Side-chain swaps in a nanobody against a bacterial ArsR-type protein

A methionine on a helix was the most distinctive residue of the site, offering a nonpolar surface among polar and charged neighbours. It belonged to the target, a bacterial HTH arsR-type domain-containing protein, and the binder was a nanobody of 116 residues. All structures and outcomes here were computed by a predictive model, and none was tested at the bench.

Target sequence: MDAIQTVKALGALAHETRLSVFRMLVQAGPEGLTPGVIAETLEMPAPPLSFHLKELTQAGLIVARPEGRKIHYSANFTAMNELVGYLTENCCGGQACEVDAAGAACC

Starting nanobody: QLQLVESGGGLVQAGGSMRLSCAASGTISNYLMGWHRQAPGKQRELVAKIAFDYTSYDDSVKGRFTISRDNTKNTVYLQMNSLKVEDTAVYYCAAYDLIYGDLDYWGQGTQVTVSS

Residues are numbered sequentially along each chain, not by an antibody scheme. At the start, CDR2 supplied most of the interface. Binder F52 lay against the target methionine, M24, and the nearby Q27 and A28. Binder D53 formed a salt bridge with target R23 and hydrogen-bonded to Q27, while binder Y54 covered target T41 and L42. Binder K49 paired with target E43 and hydrogen-bonded to the backbone of E40 and T41. Binder S56 hydrogen-bonded to target E43, and L98 in CDR3 rested on target V37.

A script chose the swaps, all of them in the binder. Each mutant was built on and compared with the reference, meaning the best design up to that point.

1. L32K+F52M+L98Y was predicted to destabilize the complex. The swaps replaced the ring over target M24, enlarged the side chain on target V37, and put a charge in CDR1 where leucine had only grazed target E40 and T41. The mutant could not be placed reliably on the target, and no one swap could be blamed.

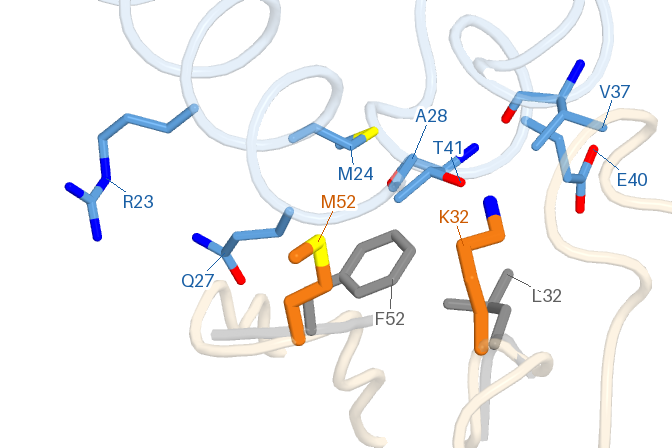
F52M and L32K laid onto the reference pose, with old side chains gray, new ones orange, and target residues including M24, Q27, E40 and T41 blue. These views use one predicted model apiece and draw its polar contacts as dashes; the text follows the consensus of the predictions, so the two can differ.

2. With F52W+D53Y+S56R, predicted affinity fell. Tyrosine could not reproduce the aspartate's salt bridge to target R23, and the side chains facing target M24 and E43 both grew. Lost charge pairing or added bulk might have been responsible, but there was no dependable structure to tell them apart.

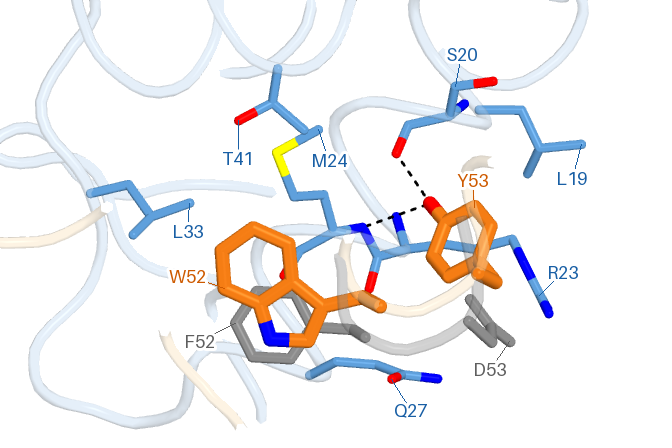
F52W and D53Y near target R23, M24, Q27 and L33.

3. F52T alone was expected to give a weaker binder. Phenylalanine had spread its ring across target M24, Q27 and A28, a surface that a short, branched threonine would struggle to cover. The mutant's position was uncertain, so the loss of nonpolar packing was an inference.

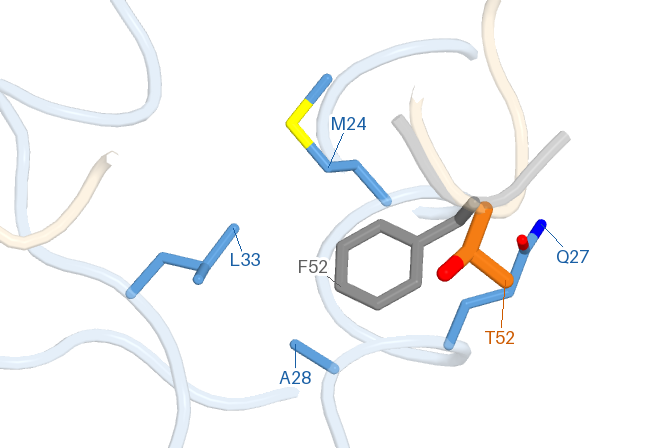
F52T superimposed on the reference pose, with target M24, Q27, A28 and L33.

4. F52E+D53Y+Y54E+G101Q lowered predicted affinity. Carboxylates replaced the rings on target M24 and L42, the acid facing target R23 disappeared, and a glycine at the edge of target V37 gained a side chain. No clear binding mode emerged. Burying charges against nonpolar groups is usually costly, although this mutant did not isolate that effect.

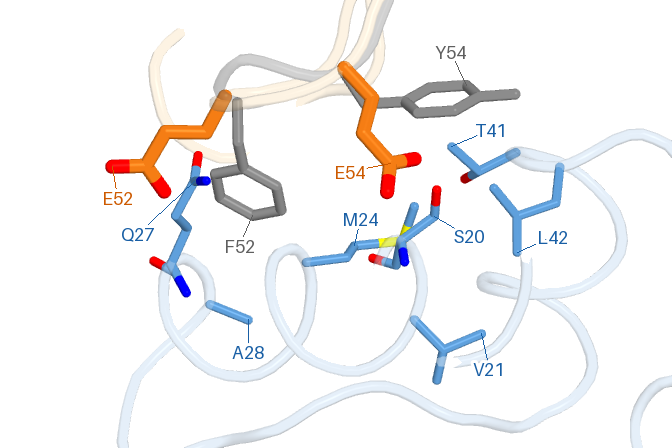
Y54E and F52E overlaid on the reference pose, beside target M24, Q27, T41 and L42.

5. The single swap A51K was predicted to make the complex less stable. The binder's alanine had only brushed target T41, and the mutant had no trustworthy placement, so the contacts did not explain the result. There may have been too little room for a long, charged side chain.

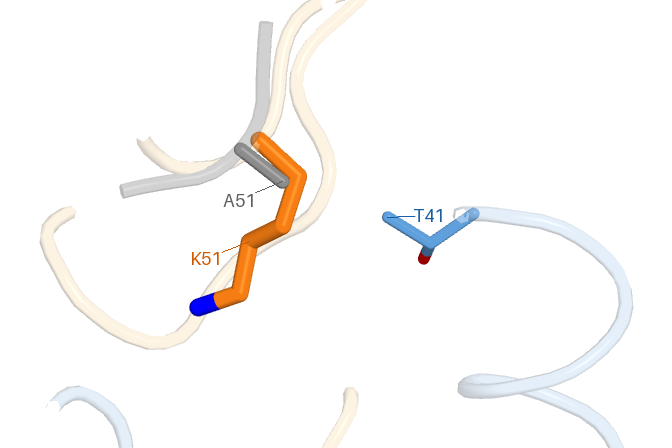
A51K beside target T41.

6. For D53R, predicted affinity dropped. The swap turned the acidic partner of target R23 into another arginine. The mutant's contacts could not be established, but exchanging attraction for repulsion was the natural explanation.

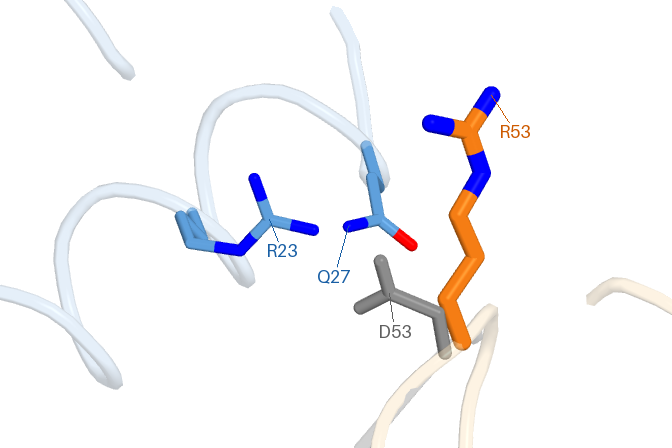
D53R laid onto the reference pose, with target R23 and Q27.

7. The F52Y+D53K+Y54R mutant was expected to be a weaker binder. It again put a positive charge where the binder had faced target R23, and it also removed the ring from target T41 and L42. With no settled geometry, the milder change at binder position 52 could not be judged separately.

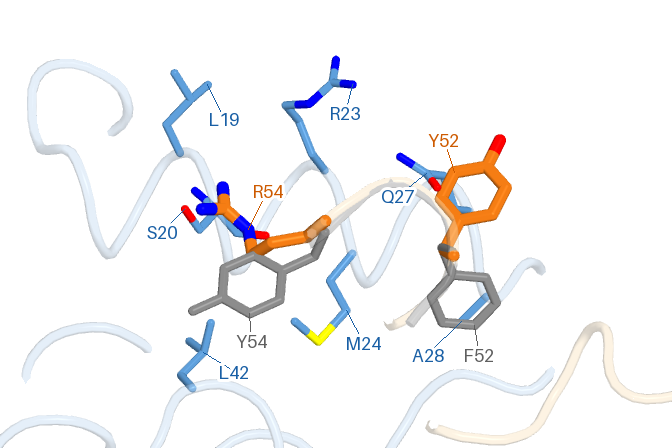
F52Y and Y54R on the reference pose, among target R23, M24, Q27, A28 and L42.

8. Y54R by itself was predicted to destabilize the complex. Tyrosine had offered a broad, neutral face to target T41 and L42. Arginine is flexible and strongly hydrated, and probably suited that patch less well, though its own contacts remained unresolved.

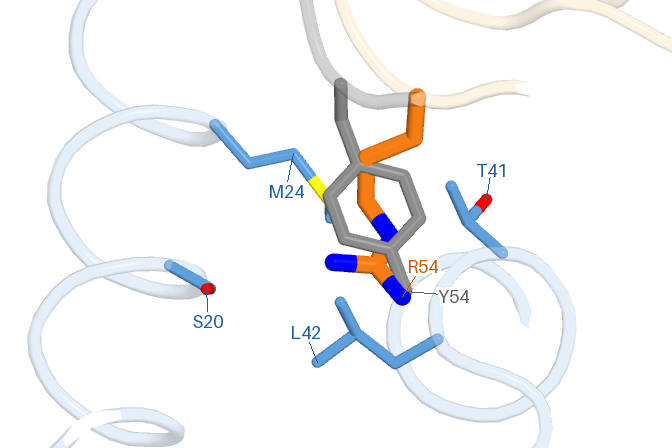
Y54R with target S20, M24, T41 and L42.

9. Predicted affinity fell with A51H+F52Y+S56R. These swaps added bulk near target T41, a hydroxyl to the ring on target M24, and a long cation in place of the serine bonded to target E43. The mutant found no convincing orientation. Crowding at binder position 51 would fit the A51K result too, but was unproven. The starting design was still the reference.

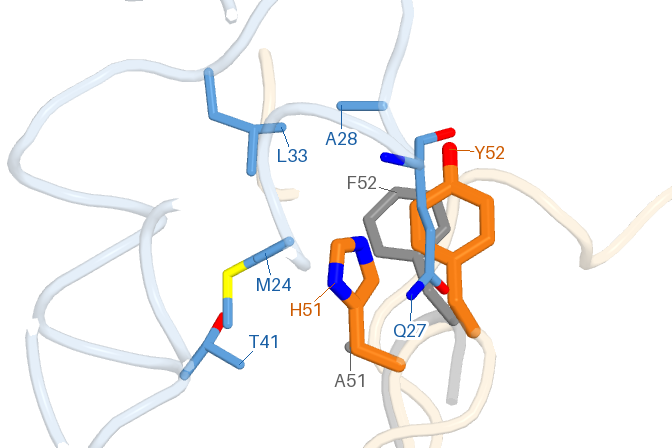
F52Y and A51H superimposed on the reference pose, near target M24, Q27, A28 and T41.

10. S56K was predicted to stabilize the complex greatly. Serine's hydrogen bond to target E43 gave way to a lysine lying against that glutamate. Elsewhere, binder Y54 reached target S20 and binder Y96 met target E40, while binder K49 lost its hydrogen bond to the backbone of target T41. A positive side chain plausibly suited this acidic stretch, even though no salt bridge appeared for it in this model. The mutant became the reference.

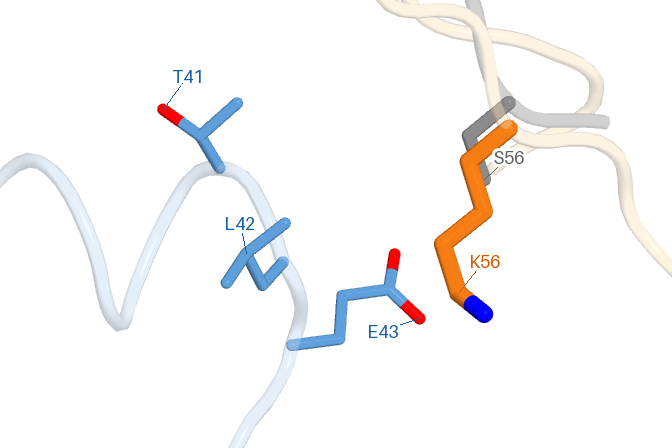
S56K next to target T41, L42 and E43.

11. With D53E, predicted affinity fell sharply. Aspartate had paired with target R23 and hydrogen-bonded to target Q27 through both side chain and backbone. Glutamate kept the charge and added only a methylene, yet the nanobody could no longer be positioned reliably. The extra length may have been awkward in this particular background, but the contacts did not account for so large a loss.

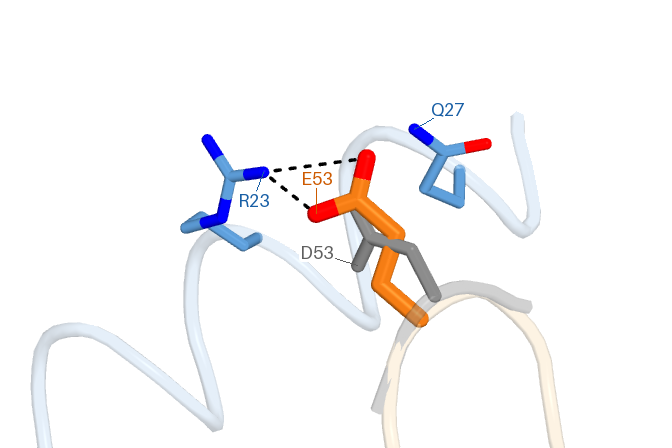
D53E with target R23 and Q27.

12. F52Y+Y54W+G101E was expected to give a stronger binder. Binder Y52 kept the contacts with target M24, Q27 and A28 and extended to L33. The larger ring of binder W54 still covered target S20, M24, T41 and L42, and added R23. In CDR3, E101 lay against target T34 and V37, hydrogen-bonded to T34 and formed a salt bridge with K70.

The surroundings adjusted as well. Binder N30 met target A28 and hydrogen-bonded to its backbone, and binder L32 left target T41. Binder K49 stopped leaning on target E43 and traded its backbone hydrogen bond at E40 for a salt bridge. Broader aromatic cover and the new CDR3 anchor could each have helped, and all three swaps passed together into the reference.

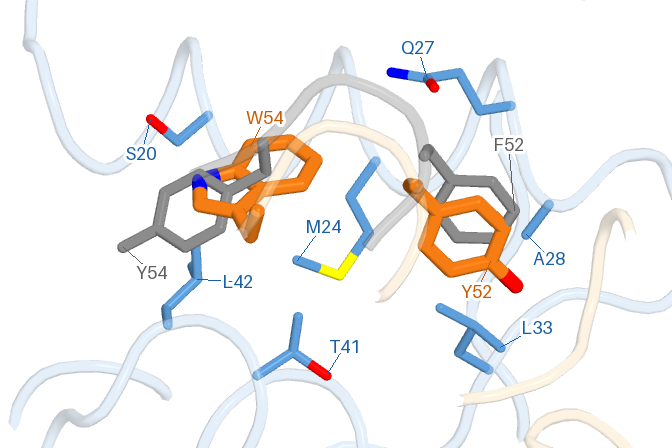
Y54W and F52Y among target S20, M24, Q27, A28, L33, T41 and L42.

13. D53R, tried on this new reference, was predicted to destabilize the complex severely. Aspartate had still been holding target R23 and Q27, and its replacement left no well-defined arrangement. The same swap had now lost in two backgrounds, which strengthened the inference that a positive charge opposite target R23 was unfavorable.

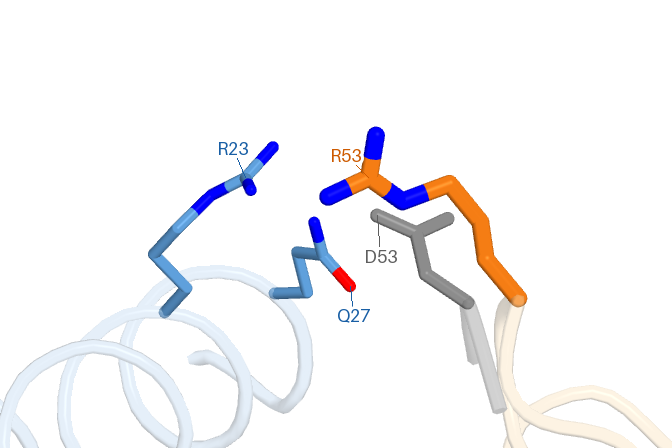
D53R beside target R23 and Q27.

14. The Y52R+L98I+Y100Q+E101G mutant was expected to be a much weaker binder. It gave up both the ring on target M24 and the carboxylate that engaged target T34 and K70. It also reshaped the side chain on target V37 and replaced a tyrosine that skimmed target E31. The first two losses seemed the likeliest causes, but the swaps came together and yielded no reliable complex to inspect.

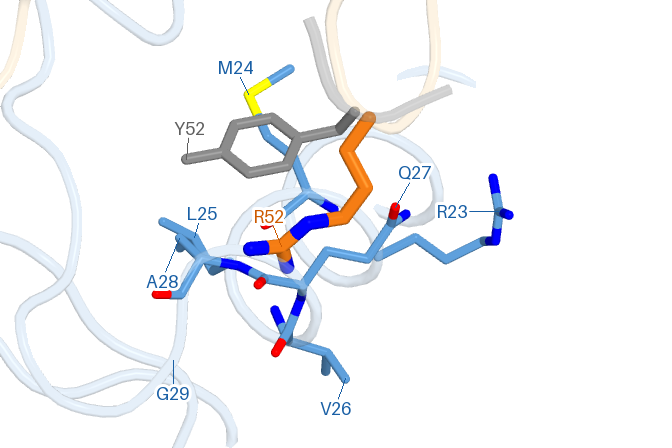
Y52R overlaid on the reference pose, along target residues R23 to G29.

15. With L32E+D53E+K56R+Y96R, predicted affinity rose. Binder R96 formed a salt bridge with target E40, where the reference's tyrosine had made no lasting contact. Binder R56 preserved the packing and the salt bridge that lysine had by then established with target E43. Binder E53 likewise kept the salt bridge to target R23 and the hydrogen bond to Q27, whereas binder E32 brought a like charge close to target E40.

The new pairing at binder position 96 was a plausible source of the gain, though it was never tested alone. D53E, so costly by itself in mutant 11, was accommodated here, suggesting that its effect depended on the surrounding residues. All four swaps were carried forward, which did not mean that each had helped.

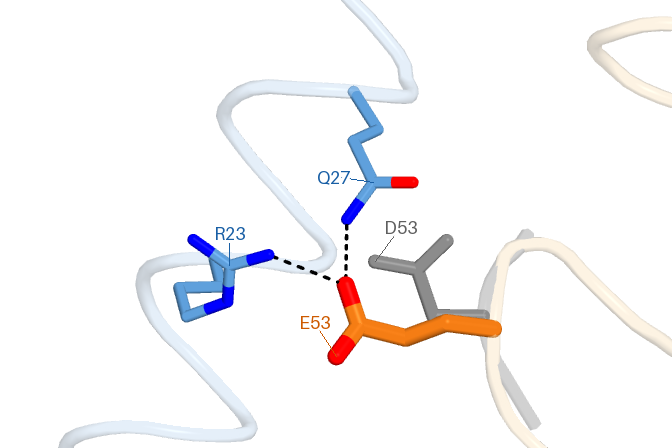
D53E near target R23 and Q27.

16. K49H+Y52M+R96T brought a steep fall in predicted affinity. Binder H49 and T96 made no persistent contact, so the salt bridges from those positions to target E40 vanished. Binder M52 still touched target M24 and Q27 but fell short of A28 and L33. Binder R56 shifted its salt bridge from target E43 to E40, where it also packed and bonded to the backbone. Binder N30 lost its hydrogen bond to target A28, and binder L98 came away from target V37. Poorer charge pairing and reduced packing may both have contributed, and the swaps were discarded.

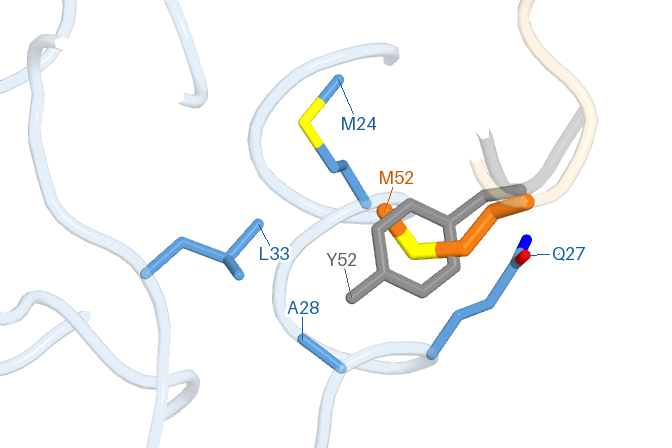
Y52M with target M24, Q27, A28 and L33.

The best design overall was mutant 15, which was expected to be a far stronger binder than the starting nanobody and had a confidently predicted interface. Relative to the start, it carried L32E+F52Y+D53E+Y54W+S56R+Y96R+G101E.

Final nanobody: QLQLVESGGGLVQAGGSMRLSCAASGTISNYEMGWHRQAPGKQRELVAKIAYEWTRYDDSVKGRFTISRDNTKNTVYLQMNSLKVEDTAVYYCAARDLIYEDLDYWGQGTQVTVSS

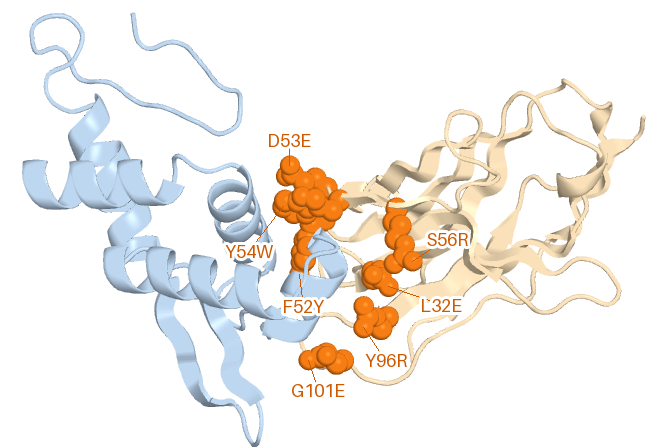
The whole final complex, with the target pale blue, the binder pale orange, and side chains that differ from the start as orange spheres.

Against this target, the predictions favored an aromatic centre in CDR2 surrounded by complementary charges. Binder positions 52 and 54 shared the cover of target M24, with Y52 extending toward target A28 and L33 and W54 toward target T41 and L42. Between them, binder position 53 did best with an acid facing target R23 and Q27, and whether glutamate could stand in for aspartate depended on context.

Along the target's acidic E40 and E43, the predictions favored long, positive side chains at binder positions 49, 56 and 96, with the cleanest evidence coming from lysine at 56. In the final CDR3, E101 engaged target T34 and K70, while binder L98 and I99 rested on target V37 and E31 respectively. N30 in CDR1 held the backbone of target A28.

The predictions disfavored a positive charge at binder position 53, and went against every mutant that lost a ring at 52 or 54, enlarged the alanine at 51, or removed the basic partners of target E40. Binder E32, close to that same acidic residue, was never shown to help and would be worth testing alone before being copied.